Designing a minibinder against a Bacillus heme-degrading monooxygenase

The target is a heme-degrading monooxygenase from Bacillus.

Target sequence: MIIVNNQVRVEKGSADHLVKRFNKQGQVEFMEGFLGMEVWVTQQTTDYDEVTIHTRWNRKEDFVNWTKSQAFGDAHAHGKAKPEGLLKNKITYYEVQVTRPALQKKKA

Starting binder sequence: SSEEEVAALARRSHEEGEVDFALVSRMSEEDRRLFLNILLYLVIRRRIAENGGVGEAEAAERARRIVESIRSLSPEDLEELLFAFLLFSQ

Computed backbone of the complex, before any changes:
């Protein structure tokens, strides 16, 4: 399992605008190998806001296939990609080595 | 020169997967266009090489043609494409 985090730094007060852009279903939910998305707001920042777009994939190729489908599809149809107040971003890949899922006890 | 410095910054941004958009916004329009064109070329080239089943020379040629087709876009529109690629290319 591969995780891709896009850590986005925006001007102080702008995080809500970026978060709201992800409050609805997009195209990614239908992609092969997509395992989920979360949007994180970093706590304890002072001079900027920081939002992480976190995605999980079966394989890196599945993520790359999604980026290919977005790159020349609707990419310039509207200015949805770039957040208002954008300062910096950093993209980091993680290979998941261990997963420990929550379990529910069955009643006897 | 300014051009060499801008090109070096674009290459480092691509290598590190990290883009300082605030710094880019303070560049002249000419320097912004150069930075964005170089970085888009590198991002698109890597994408084609990773998923296209083609060699580096063909990936480079396809990337050059794509960047030529978008060269006339405003710096703001180029930044939109770049962010879309960065979100999805790495």
């Amino acid at each position: 399992m591969i995780i891709v985090n896009n850590q986005v730094r925006v001007e102080k007060g702008s995080a809500d605008h970026l978060v709201k852009r992800f409050n609805k279903q997009g195209q990614v939910e239908f992609m092969e190998g997509f395992l989920g998305m979360e949007v994180w707001v970093t706590q304890q920042t002072t001079d900027y806001d920081e939002v992480t777009i976190h995605t999980r994939w079966n394989r890196k190729e599945d993520f790359v296939n999604w980026t290919k489908s977005q790159a020349f599809g609707d990419a310039h149809a509207h200015g949805k990609a770039k957040p208002e107040g954008l300062l910096k971003n950093k993209i980091t890949y993680y290979e998941v080595q261990v997963t420990r899922p929550a379990l529910q006890k069955k009643k006897a | 020169s300014s051009e060499e410095e801008v090109a070096a910054l674009a290459r480092r941004s691509h290598e590190e997967g990290e883009v300082d958009f605030a710094l880019v916004s303070r560049m002249s329009e000419e320097d912004r266009r150069l930075f964005l064109n170089i970085l888009l070329y590198l991002v698109i080239r890597r994408r084609i090489a990773e998923n296209g089943g083609v060699g580096e020379a063909e990936a480079a040629e396809r990337a050059r043609r794509i960047v030529e087709s978008i060269r006339s876009l405003s710096p703001e529109d180029l930044e939109e494409l770049l962010f879309a690629f960065l979100l999805f290319s790495q």

All structures and outcomes here are computed by a model, and none is measured in an experiment.

The first mutant, Glu80Asp, scores level with the starting design, which remains the working design. In the binder's fifth helix, Glu80 lies against target Lys82 and hydrogen bonds to its backbone. The shorter Asp keeps the bond but not the packing, which suggests that this packing matters little.

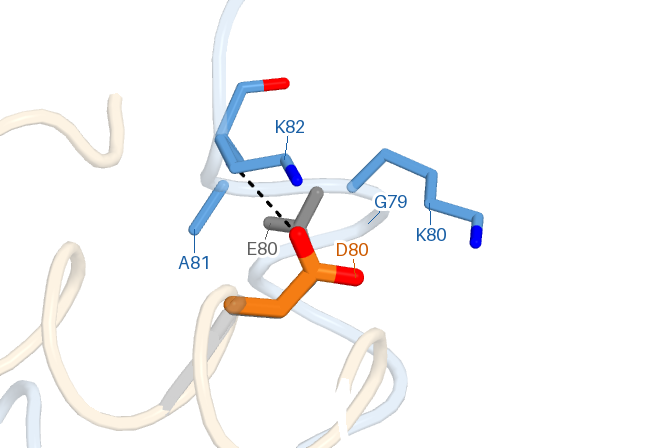
Glu80Asp beside target Lys80, Ala81 and Lys82, with the old side chain gray, the new one orange and target residues blue. Each close-up shows one of several predicted models, with close polar atoms joined by dashes; some don't hold up in repeat predictions, and the text doesn't count them.

Asn51Leu, in the third helix, also ranks about the same and is not kept. Asn51 touches target Val64, and Leu reaches target Lys68 as well, but the added nonpolar contact brings no predicted benefit.

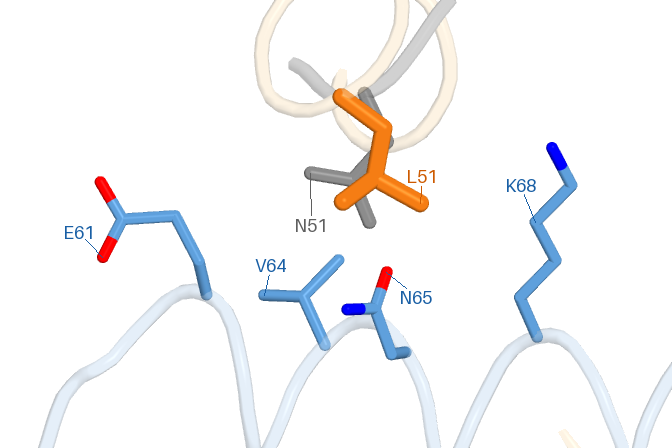
Asn51Leu near target Val64 and Lys68.

Phe21Tyr with Phe83Trp comes out ahead in the prediction and becomes the working design. In the second helix, Tyr21 keeps the backbone hydrogen bond to target Leu87 and spreads its packing from target Leu86 to Leu87 and Lys88. In the fifth helix, Trp83 covers the same largely nonpolar target patch as Phe (Val8, Ala81, Lys82, Pro83 and Leu86) and adds Asn89. Larger aromatic side chains may fill these sites better, but the pose also shifts, and neither change can be credited alone.

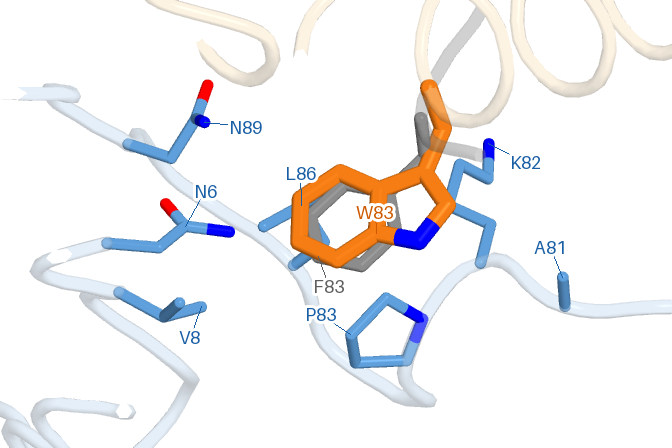
Phe83Trp among target Val8, Pro83, Leu86 and Asn89.

Val19Phe, Asp77Glu, Glu80Asp and Leu86Met together leave the ranking about where it is and are not adopted. In the binder's strand, Phe19 keeps the backbone bond to target Asn89 and now rests against it. Asp80 forms a salt bridge with target Lys82, Met86 sits more firmly on target Ile91, and position 77 still has no steady contact. The pose shifts and other contacts go, including Trp83 with target Ala81, perhaps cancelling the gains.

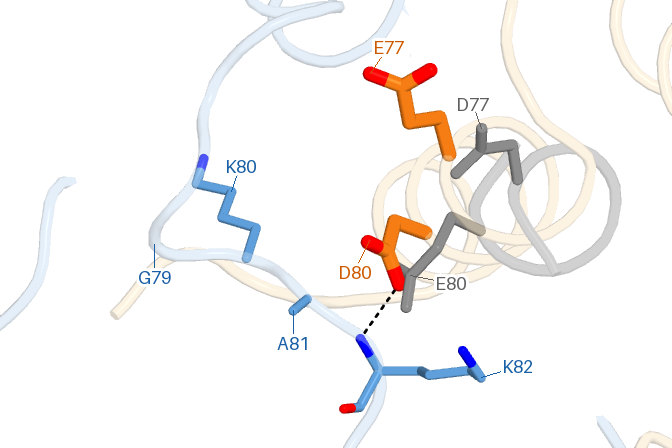
Glu80Asp and Asp77Glu with target Gly79 through Lys82.

The Gly17Asn mutant is more likely to bind, by the model, and is carried forward. This loop residue, just before the binder's strand, pairs its backbone with target Ile91. Asn preserves that hydrogen bond and lays a side chain against the same residue, a contact Gly cannot offer and a plausible source of the gain.

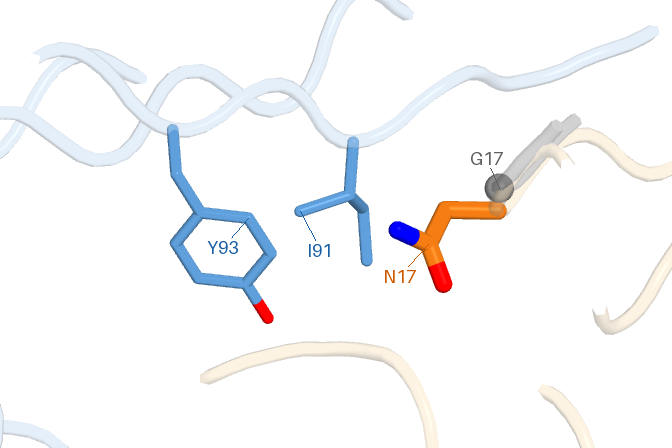
Gly17Asn beside target Ile91 and Tyr93.

Glu80Asp with Phe88Arg scores about even with the working design, so neither is kept. Asp80 again makes a salt bridge with target Lys82. In the binder's tail, Phe88 leans on target Ile53, whereas Arg only grazes target Trp66 in a shifted pose. The changes may offset each other, or both may matter little.

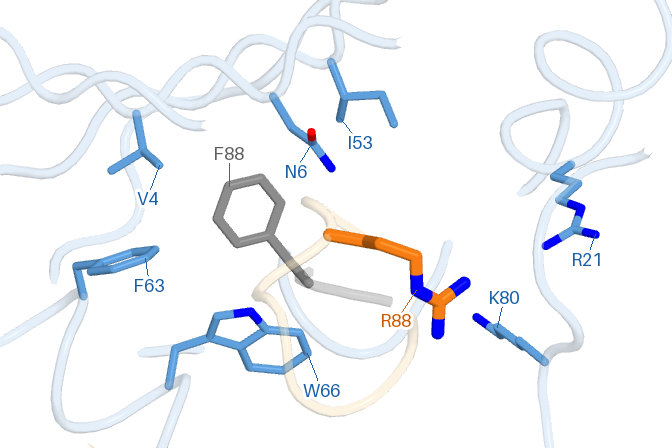
Phe88Arg with target Ile53, Phe63 and Trp66.

Ser89Gly makes no real difference to the ranking and is set aside. Ser89, also in the tail, hydrogen bonds to target Gln70 and Asp74, while Gly merely brushes the surface. Those bonds appear dispensable, perhaps because water can satisfy the same groups.

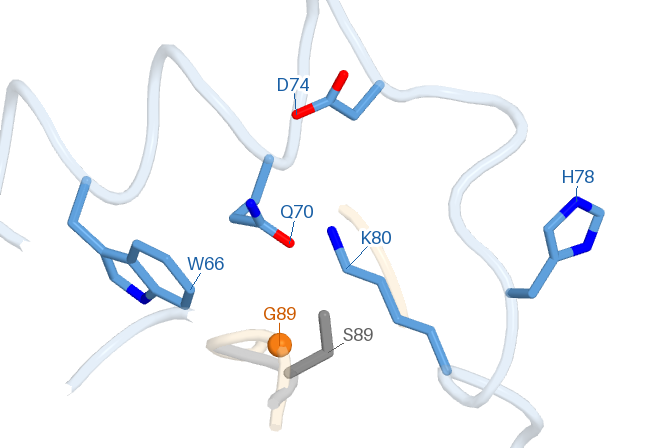
Ser89Gly near target Gln70 and Asp74.

With Glu79Gln, the binder is predicted to bind more weakly, and Glu stays. This fifth-helix residue forms a salt bridge with target Lys82. Gln is nearly the same size and still touches the lysine, so the lost charge is the likely cause. New contacts from Tyr21 to target Lys88 and Asn89 do not make up for it.

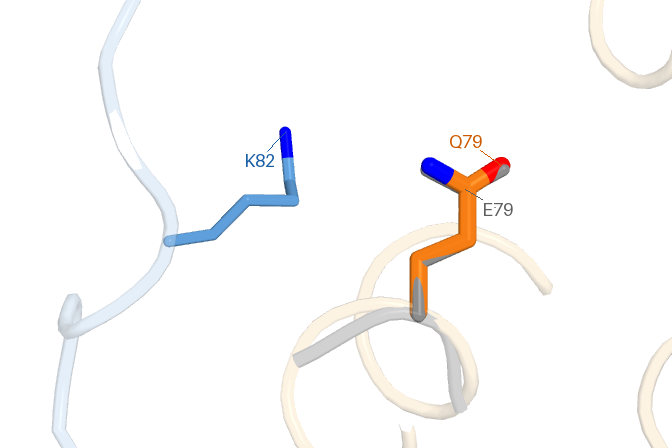
Glu79Gln beside target Lys82.

Val19Asp ranks far worse and is dropped. Val19 pairs its backbone with target Asn89, but the model cannot place the mutant reliably, so its contacts are unknown. Asp is charged and a poor strand former, and it may upset a pairing that the nonpolar Val and Phe both support.

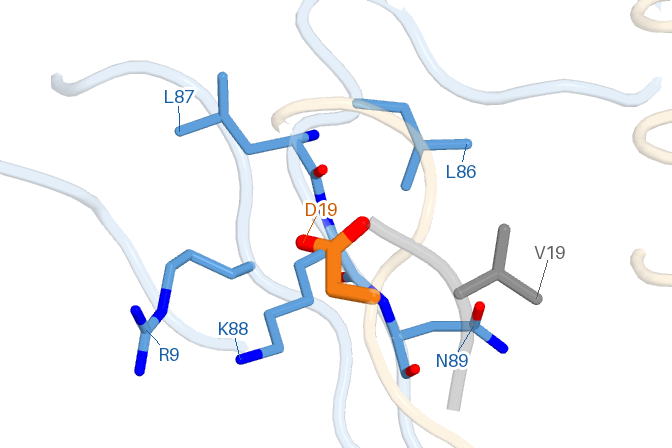
Val19Asp laid onto the working design's pose, near target Leu87, Lys88 and Asn89.

Glu80Val comes out behind in the prediction and is discarded. Glu80 lies along target Lys80 and Lys82 and hydrogen bonds to the target backbone at Ala81 and Lys82. Val makes no such bonds and hardly reaches the lysines. Since Asp is tolerated, the site seems to favor an acidic hydrogen bond acceptor of either length.

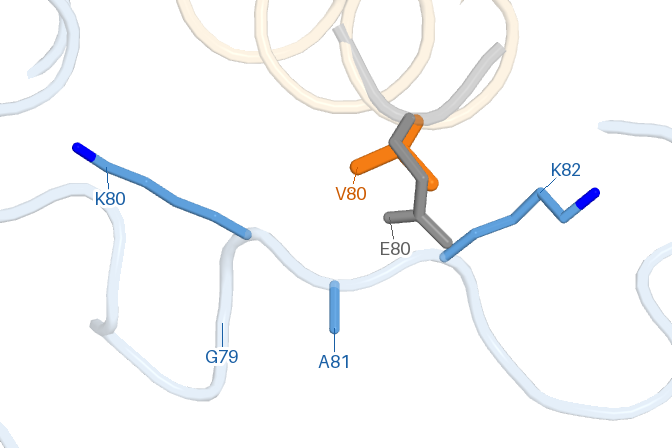
Glu80Val with target Lys80, Ala81 and Lys82.

Phe88Val ties with the working design and is not taken up. The tail residue trades contact with target Ile53 for target Thr67, so a large ring appears unnecessary here.

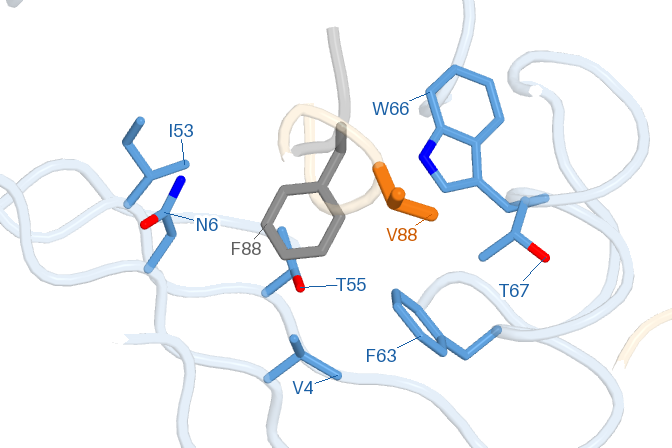
Phe88Val near target Ile53, Trp66 and Thr67.

The mutant combining Asn17Lys, Glu18Asp, Val19Thr and Asp20Glu scores far below the working design and is rejected. The local contacts do not explain this. Backbone bonds to target Ile91 and Asn89 survive, Lys17 reaches target Tyr93, Asp18 adds a salt bridge to target Lys90, and Glu20 gains one to target Lys88. Farther away, Glu80 and Trp83 lose hydrogen bonds to target Ala81. Those losses or a more polar position 19 could contribute, but no single change can be blamed.

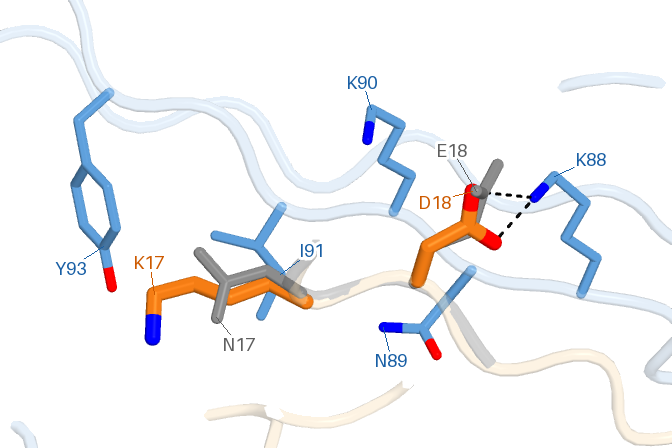
Asn17Lys and Glu18Asp along target Lys88, Lys90, Ile91 and Tyr93.

Ser25Arg, Asn51Gln, Glu80Asp and Leu86Met give a mutant predicted to bind more tightly, and all four enter the working design. In the second helix, Ser25 has no steady contact, whereas the long Arg hydrogen bonds to the backbone of target Leu86. Gln51 meets target Lys68 as Asn does, Asp80 gains the salt bridge to target Lys82, and Met86 settles against target Ile91. Arg25 is a tempting explanation, since Asp80 and Met86 also occur together in a mutant that ranks level, but it is never tested alone.

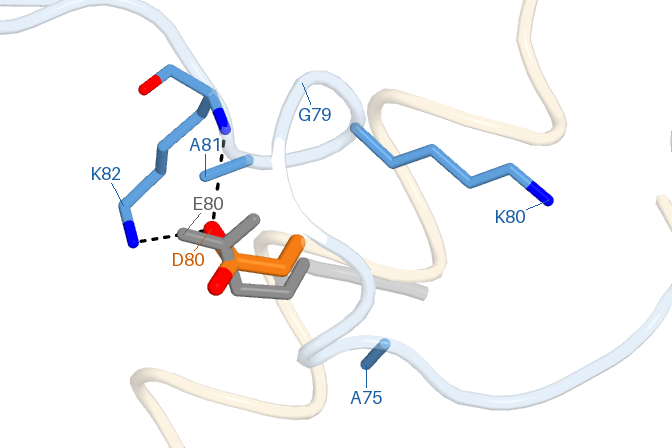
Glu80Asp with target Ala75, Ala81 and Lys82.

Gln51Glu with Leu81Phe ranks neither better nor worse and is left out. Glu51 still touches target Lys68 but loses the backbone hydrogen bond and forms no salt bridge. In the fifth helix, Leu81 contacts target Ala75, and Phe extends this to target Phe72 and His76, with no net gain for the pair.

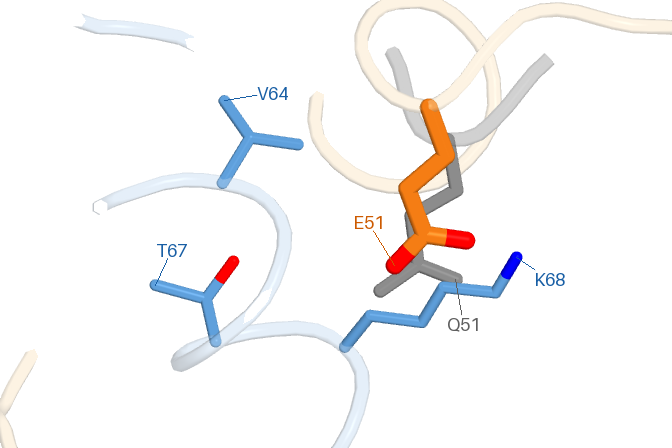
Gln51Glu near target Val64, Thr67 and Lys68.

Ser89Gly, tried on the current working design, again scores about the same and is not retained. This time neither Ser nor Gly has a lasting contact with the target.

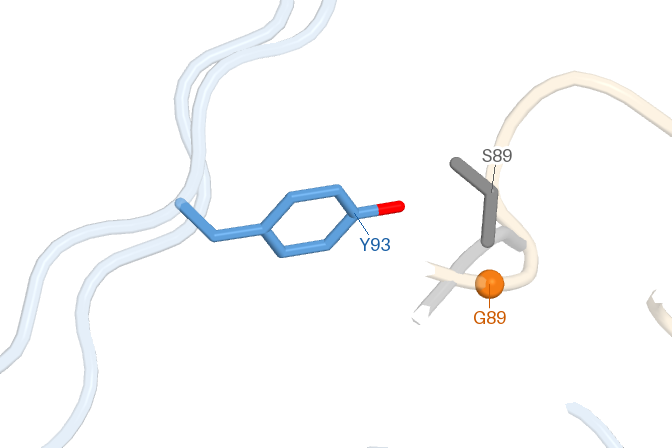
Ser89Gly with target Tyr93.

Asp20Asn, Phe85Gln, Leu87Gln and Gln90Arg come out even in the prediction and are not carried forward. Position 20 still only skims the target, and position 85 still lacks a steady contact. Gln87 replaces packing against target Asn6 with a hydrogen bond. Arg90 gains packing and a backbone bond with target Tyr93 but sits near target Lys60, where repulsion may cancel the benefit.

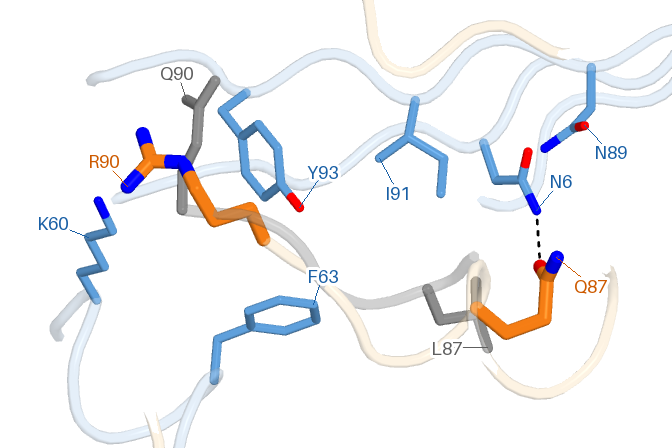
Gln90Arg and Leu87Gln near target Asn6, Lys60 and Tyr93, with the old binder laid onto the new pose.

A mutant with Glu18Lys, Ile70Leu, Glu76Gln and Ala84Gln is less likely to bind, by the model, and is dropped. Lys18 loses the strand's salt bridge to target Lys88, and Gln76, in the fifth helix, loses a salt bridge and backbone bond to target Lys82. Position 70 stays out of contact. Gln84 gains a hydrogen bond to target Lys80, and Asp20 picks up a salt bridge to target Lys88. Removing acids that face lysines is a likely cause of the decline, though the changes are not separated.

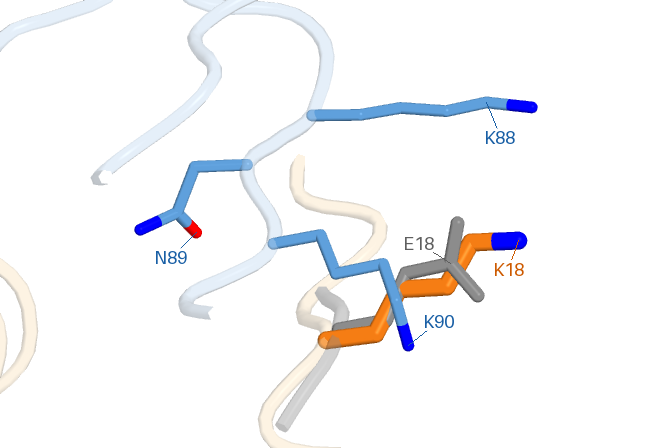
Glu18Lys beside target Lys88, Asn89 and Lys90.

Leu81Ala scores on a par with the working design, which keeps Leu. The contact with target Ala75 disappears at no evident cost. Together with the Phe81 mutant, this suggests that size matters little here.

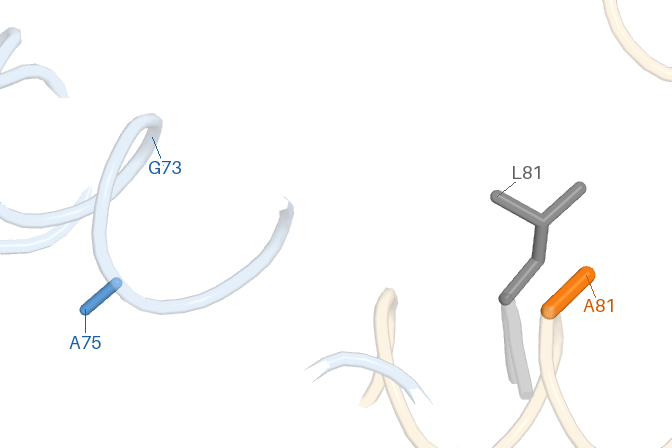
Leu81Ala near target Gly73 and Ala75.

The best design overall carries Gly17Asn, Phe21Tyr, Ser25Arg, Asn51Gln, Glu80Asp, Phe83Trp and Leu86Met. It ranks far better than the start, and the model is confident in its interface.

Final binder sequence: SSEEEVAALARRSHEENEVDYALVRRMSEEDRRLFLNILLYLVIRRRIAEQGGVGEAEAAERARRIVESIRSLSPEDLEDLLWAFMLFSQ

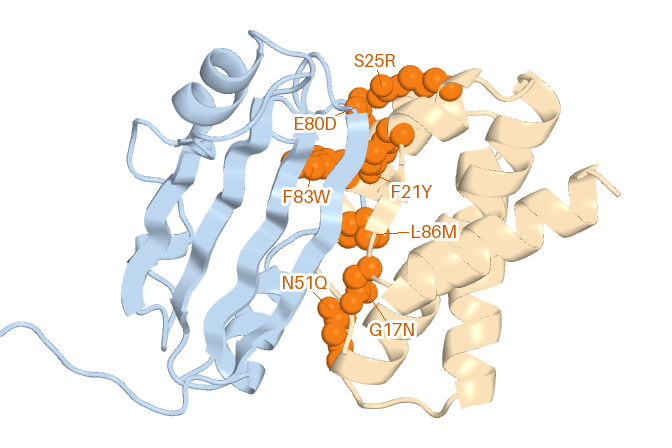
The final complex, with the target pale blue, the binder pale orange and side chains that differ from the start as orange spheres.

The predictions favor a binder whose residues 16 to 22 hydrogen bond through their backbone along target Leu87 to Ile91. Within that stretch they favor Asn over Gly at 17, an acid at 18 facing target Lys88, and a nonpolar strand former at 19. The other anchor is the binder's fifth helix, where acids at 76, 79 and 80 gather around target Lys82 and a large aromatic at 83 covers target Val8, Pro83 and Leu86. The binder's Tyr21 and Trp83 are supported as a pair, and Arg25, Gln51, Asp80 and Met86 as a group.

By the model, the things to avoid are Asp at binder position 19, loss of the acid at 79 or 80, and probably wholesale changes to 17 through 20 or loss of the acids at 18 and 76. Binder positions 51, 81, 88 and 89 tolerate the substitutions tried, and extra contacts there do not by themselves improve predicted binding.